# Tuning a nanobody against a PilZ domain protein

The target was a PilZ domain-containing protein from an unclassified member of the Acidobacteriota, and the sequence used may cover just one domain.

Target sequence: MHNSEGRFIRSGFHRASRYPFAASIELTDVQSDRLLSARTTNLGLFGCYVHTTGPFPAGTKVSLRITHGGTSVAALGKVAHCNQNSGMGIAFTSIEPLSKAILEKWLASLRTG

Starting nanobody: QVQLVESGGGLVQAGGSLRLSCAASGRTFSTYGMGWFRQAPGKERESVAAISGFSGKTHYADSVKGRFTISRDNSKNTVYLQMNSLKPEDTAVYYCAAAIGGGRLRPSWYDYWGQGTQVTVSS

Folding the sequences together gives this model.
């Protein structure tokens, strides 16, 4: 079996690989339209972590846009957990179709680089 | 993917009214924030109005507040711009735009754009 990350032995499991990834992210709480601009610290196929001292509460539904290298990934998500004064984990719930190829390309380059 | 088609443009006298429509094709229209933008020849594209997908909150450029109203009908996958008290400086090509989530008065926020509809306001 090909092992690109060493974690593949649990493939198909509800966890996926996360990679260090610092990029600009804009999030919107979809109920209140409150905007938060911050930076990611990691990225995976199903989510990311956002560094901020003002995280949204767990359960908050968000729309988001991550920008890296002149391209962007847009998605709907949910705050899976938050840690006051450090950040929040975002689980993606729907990735914009045009963004899916971009996200996969970013992740492929992170695995090799 | 989302396709957007604007309609309702035309020639109108100053002081008149016009209603633009933007029909969206594709699923999940209700999850998209929508915006109207305009561009006159030789000028940068400017924001006009925006409406959020979930909350329905609206935003307007100062130059159109009190005169223009953005609204949406999710059952028809359509967003509207009602333009009242039109002035010659409102002459432009008007574009509809969409992005997942909230509506914003910033063109770079949007992934999908229509082809535009011409509005000409004569004195």
């Amino acid at each position: 079996m090909h092992n690109s990350e060493g974690r593949f032995i649990r493939s198909g499991f509800h966890r996926a690989s996360r990679y260090p990834f610092a990029a600009s992210i804009e999030l919107t709480d979809v109920q209140s339209d409150r905007l938060l601009s911050a930076r990611t610290t990691n990225l995976g196929l199903f989510g990311c972590y956002v560094h901020t001292t003002g995280p949204f509460p767990a359960g908050t539904k968000v729309s988001l846009r991550i920008t890296h290298g002149g391209t962007s990934v847009a998605a709907l998500g949910k705050v899976a957990h938050c840690n006051q004064n450090s950040g929040m984990g975002i689980a993606f719930t729907s990735i914009e179709p045009l963004s899916k190829a971009i996200l996969e390309k970013w992740l492929a380059s992170l695995r090799t680089g | 993917q989302v396709q957007l088609v604007e309609s309702g443009g035309g020639l109108v006298q100053a002081g008149g009214s016009l209603r633009l429509s933007c029909a969206a094709s594709g699923r999940t229209f209700s999850t998209y924030g929508m915006g109207w933008f305009r561009q006159a020849p030789g000028k940068e594209r400017e924001s006009v109005a925006a409406i959020s997908g979930f909350s329905g909150k609206t935003h307007y450029a100062d130059s159109v507040k009190g005169r223009f109203t953005i609204s949406r009908d999710n059952s028809k996958n359509t967003v509207y711009l009602q333009m009242n008290s039109l002035k010659p400086e409102d002459t432009a090509v008007y574009y509809c735009a969409a992005a997942i989530g909230g509506g914003r008065l910033r063109p770079s926020w949007y992934d999908y754009w229509g082809q535009g509809t011409q509005v000409t306001v004569s004195s």

The site lay mostly on the target's strands, with hydrophobic Leu76 and charged Glu26, Asp33 and Arg65. Target loops added Val30 and Glu96, and a helix added Leu98. Residues are numbered sequentially along each chain, not by an antibody scheme.

All structures and binding effects here were computed, not measured. Each round mutated the best design so far, called the parent.

## Round 1: I100N

I100N, in the nanobody's CDR3, was predicted to weaken binding. Ile100 had rested against the target's Leu76. Asparagine kept that contact and added hydrogen bonds with the target's Ser63 and Glu96, but the binder's Phe54 lost touch with Leu76. The new bonds probably did not repay the cost of burying a polar group beside a hydrophobic patch.

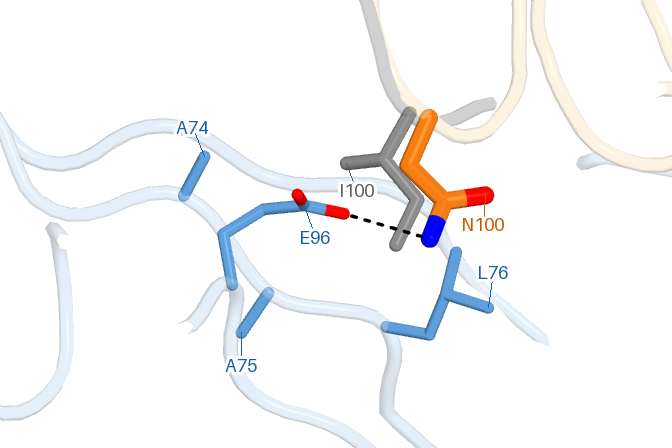
I100N, with the old side chain in gray, the new one in orange, and target residues Ala74, Ala75, Leu76 and Glu96 in blue. Here and below, any dashes link polar atoms that lie close in one sampled model; the text counts only contacts that most of the models share.

## Round 2: Y32I

In CDR1, Y32I was predicted to weaken binding greatly. The binder's Tyr32 had lain against the target's Glu96 and hydrogen-bonded to it. Isoleucine has neither the reach nor the hydroxyl for that job, a plausible cause, although the mutant could not be placed reliably on the target.

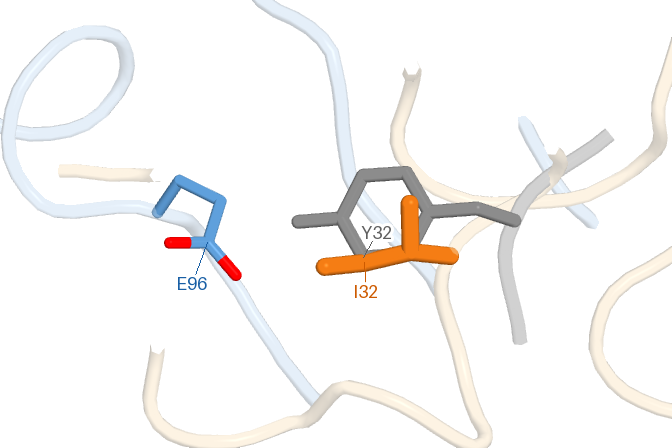
Y32I beside the target's Glu96.

## Round 3: Y32F

Y32F, at the same position, also weakened predicted binding, though less severely. Phenylalanine kept the ring but lost the hydrogen bond and only grazed the target's Glu96. Together, the two substitutions suggest that ring and hydroxyl both contributed.

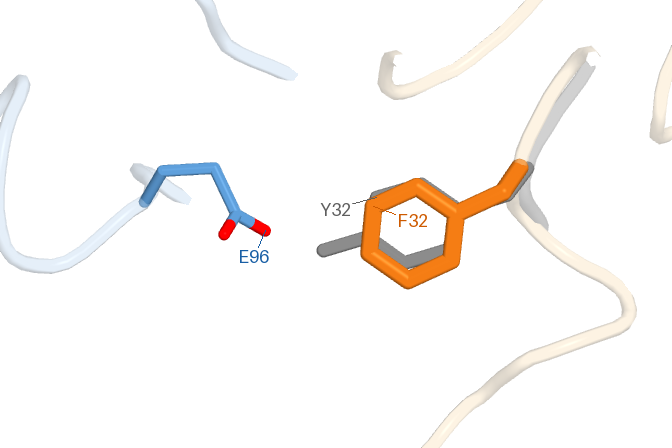
Y32F beside the target's Glu96.

## Round 4: Y112F

The CDR3 mutation Y112F was predicted to weaken binding. Tyr112 had hydrogen-bonded to the target's Glu96 and nestled against both it and Leu98. Phenylalanine held no lasting contact, and the binder's Tyr32 stopped leaning on Glu96 too. The hydroxyl may have anchored this corner of the interface.

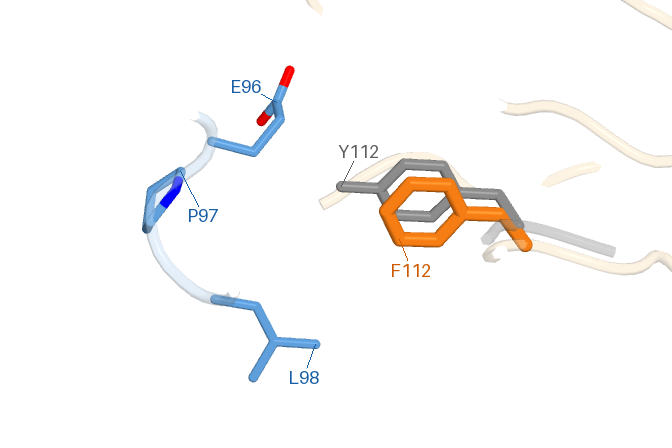
Y112F with the target's Glu96, Pro97 and Leu98.

## Round 5: F54S and Y112N

Pairing F54S in CDR2 with Y112N sharply weakened predicted binding. Phe54 had covered the target's Val30 and Leu76, so two aromatic contacts were traded for small polar side chains at once. No trustworthy binding arrangement emerged, and the loss cannot be divided between the mutations.

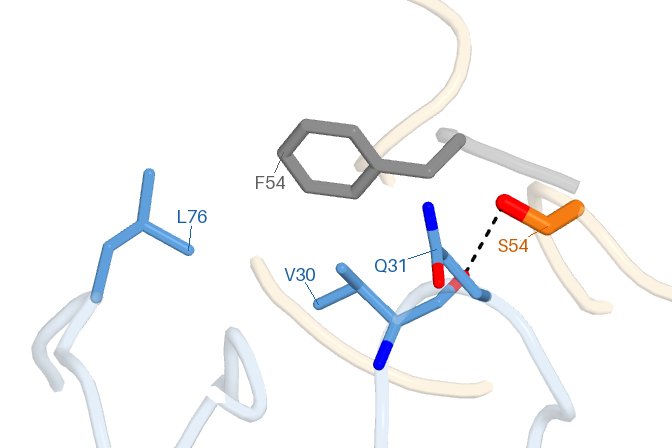
F54S with the target's Val30, Gln31 and Leu76.

## Round 6: R104P and Y112F

R104P and Y112F, both in CDR3, were together predicted to weaken binding greatly. Arg104 had made a hydrogen bond to the target's Thr28 and a salt bridge to its Asp33, neither of which proline's side chain can form. The pair fared worse than Y112F alone, but the modelled complex was too uncertain to show why.

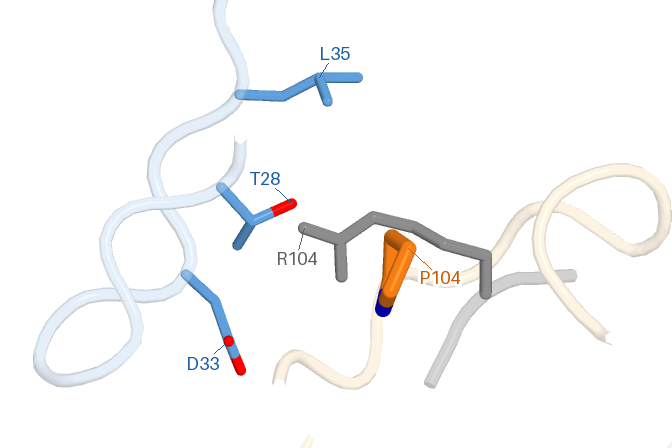
R104P with the target's Thr28, Asp33 and Leu35.

## Round 7: A99D

Predicted binding became much weaker with A99D in CDR3. Ala99 had only brushed the target's Arg65, whereas aspartate formed a salt bridge with it. Elsewhere, however, the binder's Ser52 and Arg104 lost their hydrogen bonds to the target's Asp33 and Thr28, respectively. Making room for the charge may have shifted the loops.

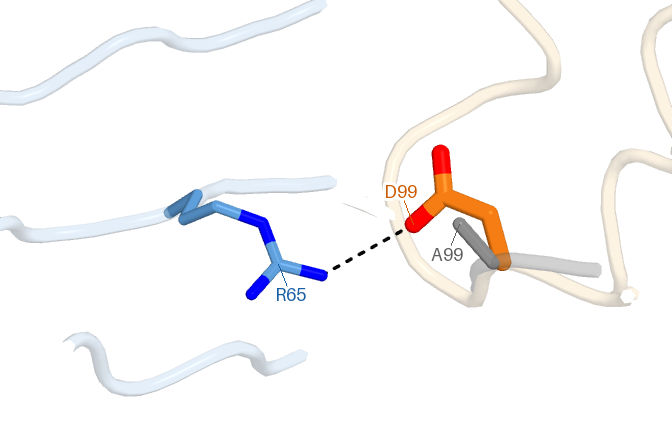
A99D beside the target's Arg65.

## Round 8: K57R

K57R, in CDR2, left predicted binding about the same. Arginine lay against the target's Asp33 just as lysine had, consistent with one long, positive side chain replacing another. The starting nanobody was still the parent.

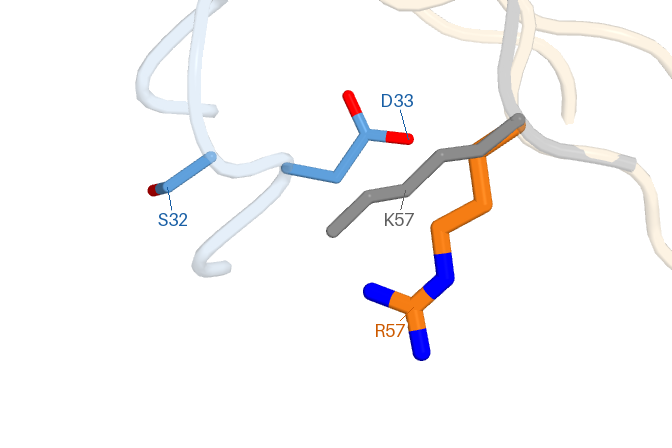
K57R with the target's Ser32 and Asp33.

## Round 9: T28I and I100L

T28I in the binder's CDR1 and I100L in its CDR3 were together predicted to strengthen binding. Binder position 28 made no persistent target contact before or after. Leu100 kept the contact with the target's Leu76 and extended it to Ala75 and Glu96.

Leucine's different branching may fit this patch better while preserving the hydrophobic character that asparagine gave up. Neither mutation was tested alone, so the credit remains open. Both were carried into the new parent.

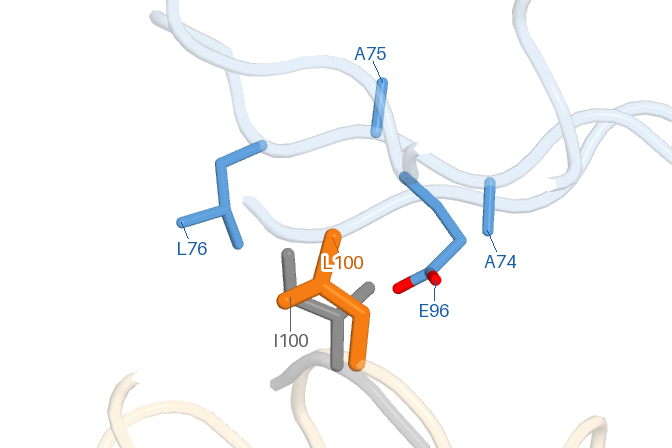
I100L with the target's Ala74, Ala75, Leu76 and Glu96.

## Round 10: G102A and Y112P

The CDR3 pair G102A and Y112P was predicted to weaken binding substantially. Gly102 had skimmed the target's Ser63, while alanine settled against the target's Thr28. Pro112 gave up the tyrosine's contacts, and the binder's neighboring Asp111 lost its salt bridge to the target's Arg65. Those losses probably outweighed the added packing.

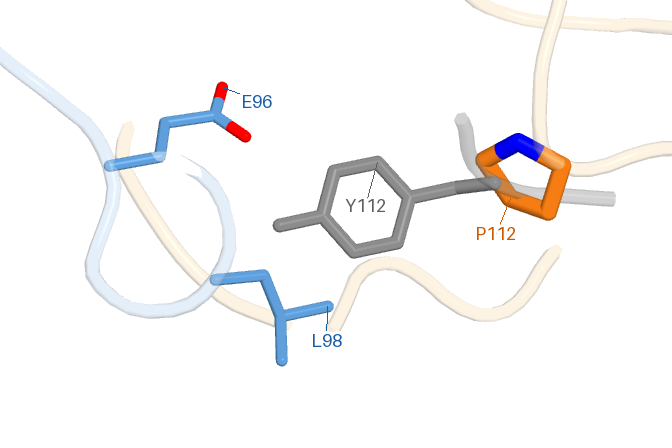
Y112P with the target's Glu96 and Leu98.

## Round 11: K57R

Tried on the updated parent, K57R made no appreciable difference to predicted binding. Arginine kept lysine's contact with the target's Asp33 and this time added a salt bridge. Such a pairing may gain little once both charges have shed water. The parent kept Lys57.

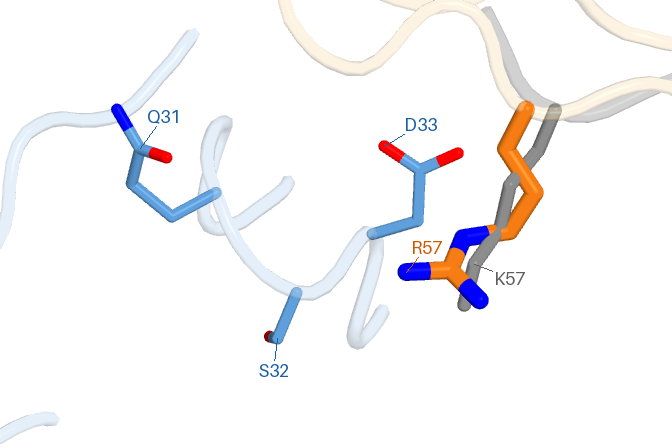
K57R with the target's Gln31, Ser32 and Asp33.

## Round 12: S55D and Y112K

Combining S55D in CDR2 with Y112K greatly weakened predicted binding. Ser55 had hydrogen-bonded to the target's Asp33, which another aspartate could repel. Lysine might complement the target's Glu96, but it lacks the ring that had met Leu98. With no dependable structure for the double mutant, both explanations are tentative.

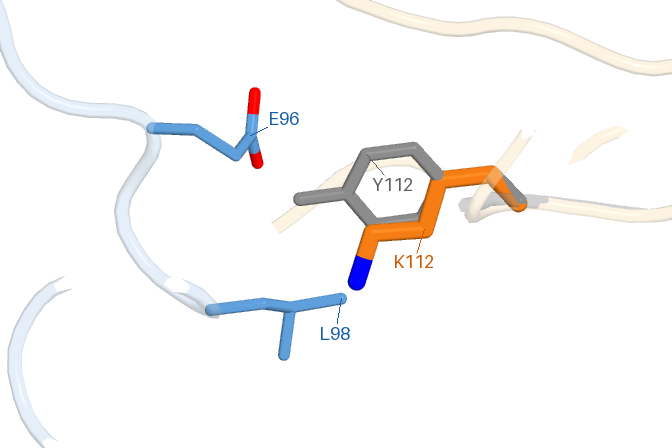
Y112K, laid onto the earlier design's pose, with the target's Glu96 and Leu98.

## Round 13: H59N

Predicted binding was essentially unchanged by H59N in CDR2. His59 had made only glancing contact with the target's Asp33, and asparagine made none that lasted. There was apparently little to lose, and histidine stayed.

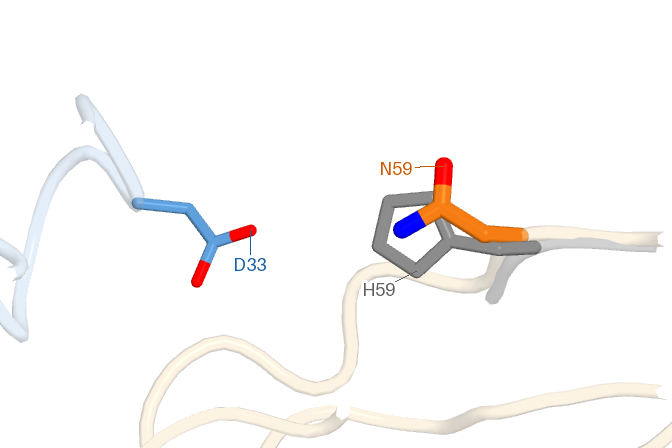
H59N beside the target's Asp33.

## Round 14: K57Y and Y112N

K57Y together with Y112N was predicted to weaken binding. Tyr57 touched the target's Ser32 as well as Asp33, but Asn112 let go of Glu96 and Leu98. The binder's Gln1 and His59 gained hydrogen bonds, while its Ser55, Leu100 and Arg104 each lost an interaction. Earlier rounds make the missing Tyr112 the likelier cause, though this pair does not isolate it.

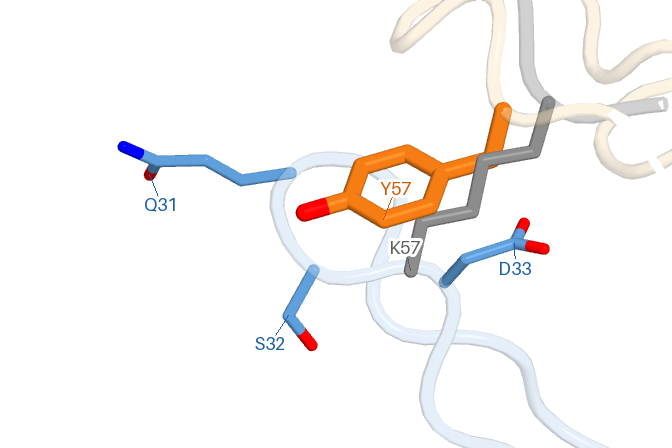
K57Y with the target's Gln31, Ser32 and Asp33.

## Round 15: R104P

On its own, R104P was predicted to strengthen binding, and it joined the parent. Arg104 had by now been forming a salt bridge with the target's Glu26, hydrogen-bonding to its Thr28 and resting on its Leu35. Proline kept only a faint touch on that threonine, while the binder's His59 gained a hydrogen bond to the target's Asp33.

These contacts hardly explain the gain. Proline may have stiffened CDR3 in a useful shape. Any such benefit seems to depend on context, given its poor showing alongside Y112F on the earlier parent in round 6.

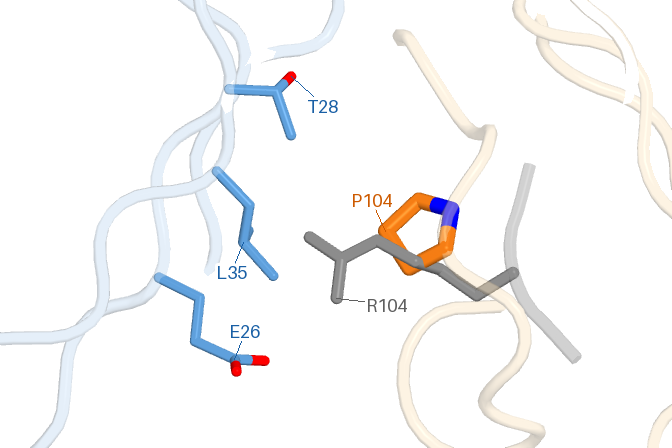
R104P with the target's Glu26, Thr28 and Leu35.

## Round 16: K57R

With Pro104 in place, K57R again left predicted binding about level. Lysine had hydrogen-bonded to the target's backbone at Ser32. Arginine bonded to the backbone at Gln31 instead and lay along Ser32 and Asp33. The trade appears to have been even, and it was not kept.

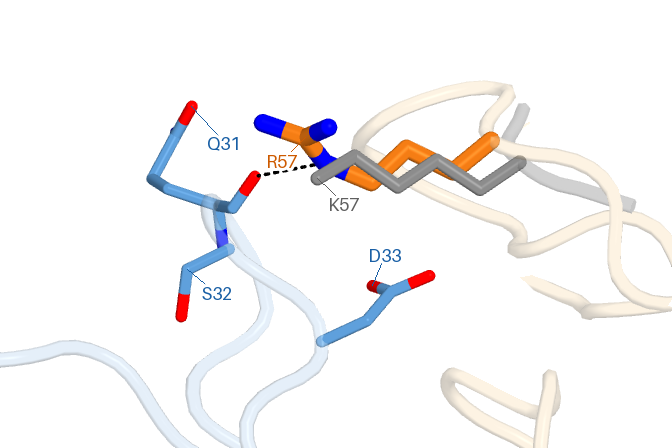
K57R with the target's Gln31, Ser32 and Asp33.

## Round 17: Y112T

Y112T was predicted to weaken binding severely. Threonine retained none of the tyrosine's contacts with the target's Glu96 and Leu98. The binder's Trp109 also gained contact with the target's Ser63 but stopped packing against Arg65. A hydroxyl alone was evidently not enough, probably because it needs the ring's reach.

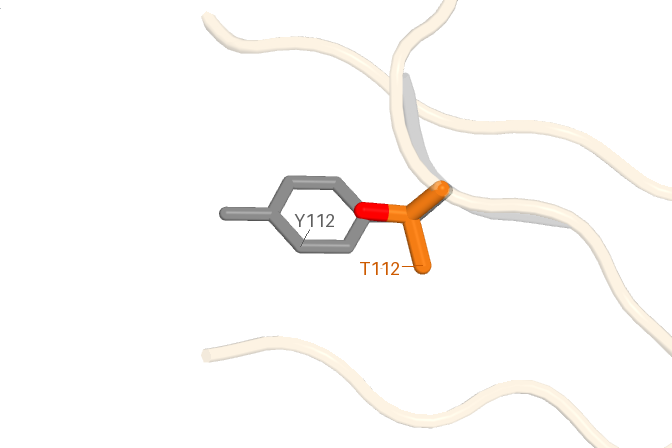
Y112T, with the old binder laid onto the new pose.

## Round 18: P107E

The CDR3 mutation P107E was predicted to strengthen binding and was kept. Neither proline nor glutamate engaged the target consistently, but their neighbors in the binder gained contacts. Arg106 met the target's Leu35, Ser108 made a backbone hydrogen bond with its Arg65, and Trp109 pressed against its Ser63. Removing proline's constraint may have let this stretch settle onto the strands, and whether the charge mattered is unknown.

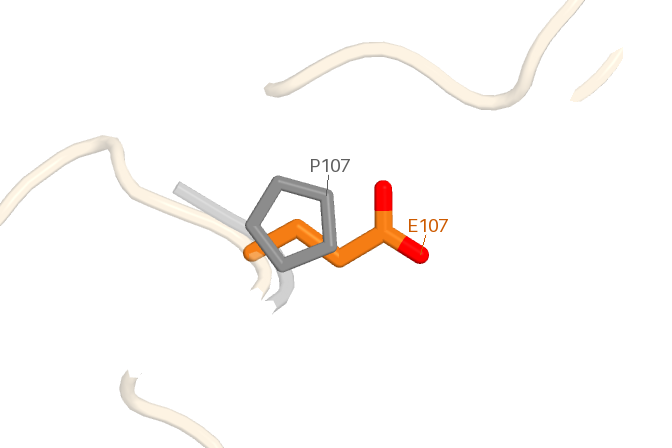
Close-up of P107E in the binder.

## The final design

The best design came from round 18 and carried T28I, I100L, R104P and P107E. It was predicted to bind far more strongly than the starting nanobody, with a confidently modelled interface.

Final sequence: QVQLVESGGGLVQAGGSLRLSCAASGRIFSTYGMGWFRQAPGKERESVAAISGFSGKTHYADSVKGRFTISRDNSKNTVYLQMNSLKPEDTAVYYCAAALGGGPLRESWYDYWGQGTQVTVSS

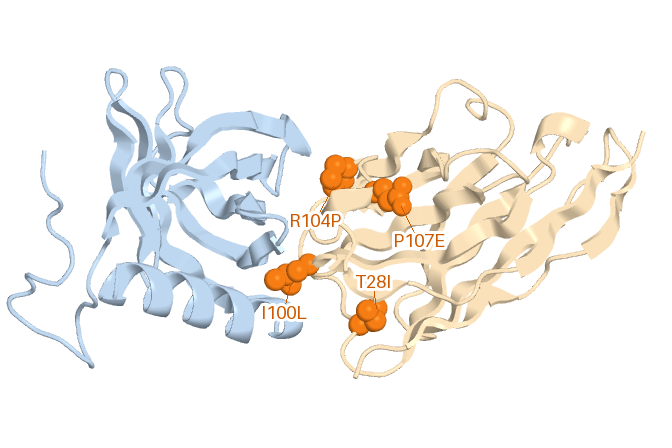
The final complex, with the target in pale blue, the binder in pale orange and side chains that differ from the start as orange spheres.

## What this target wants from a binder

The predictions favor tyrosines at binder positions 32 and 112, each offering a hydroxyl to the target's Glu96. Every variant that replaced either one fared worse. Over the target's Leu76 they favor hydrophobic side chains, supplied here by Phe54 and Leu100.

Around the target's Asp33, the favored design used hydrogen-bonding groups from Ser52, Ser55 and His59, although asparagine was tolerated at 59 and either lysine or arginine served at 57. In CDR3, Arg106 and Asp111 paired with the target's Glu26 and Arg65, and Trp109 spread across the strands. Those binder residues were never mutated, so their importance is inferred from contacts alone. Loop shape seemed to matter too, with proline favored at 104 when Tyr112 was present, and glutamate preferred to proline at 107.

The predictions argue against losing either tyrosine, and against asparagine at 100 or aspartate at 99. Those last two each gained polar interactions, yet cost contacts elsewhere and weakened predicted binding.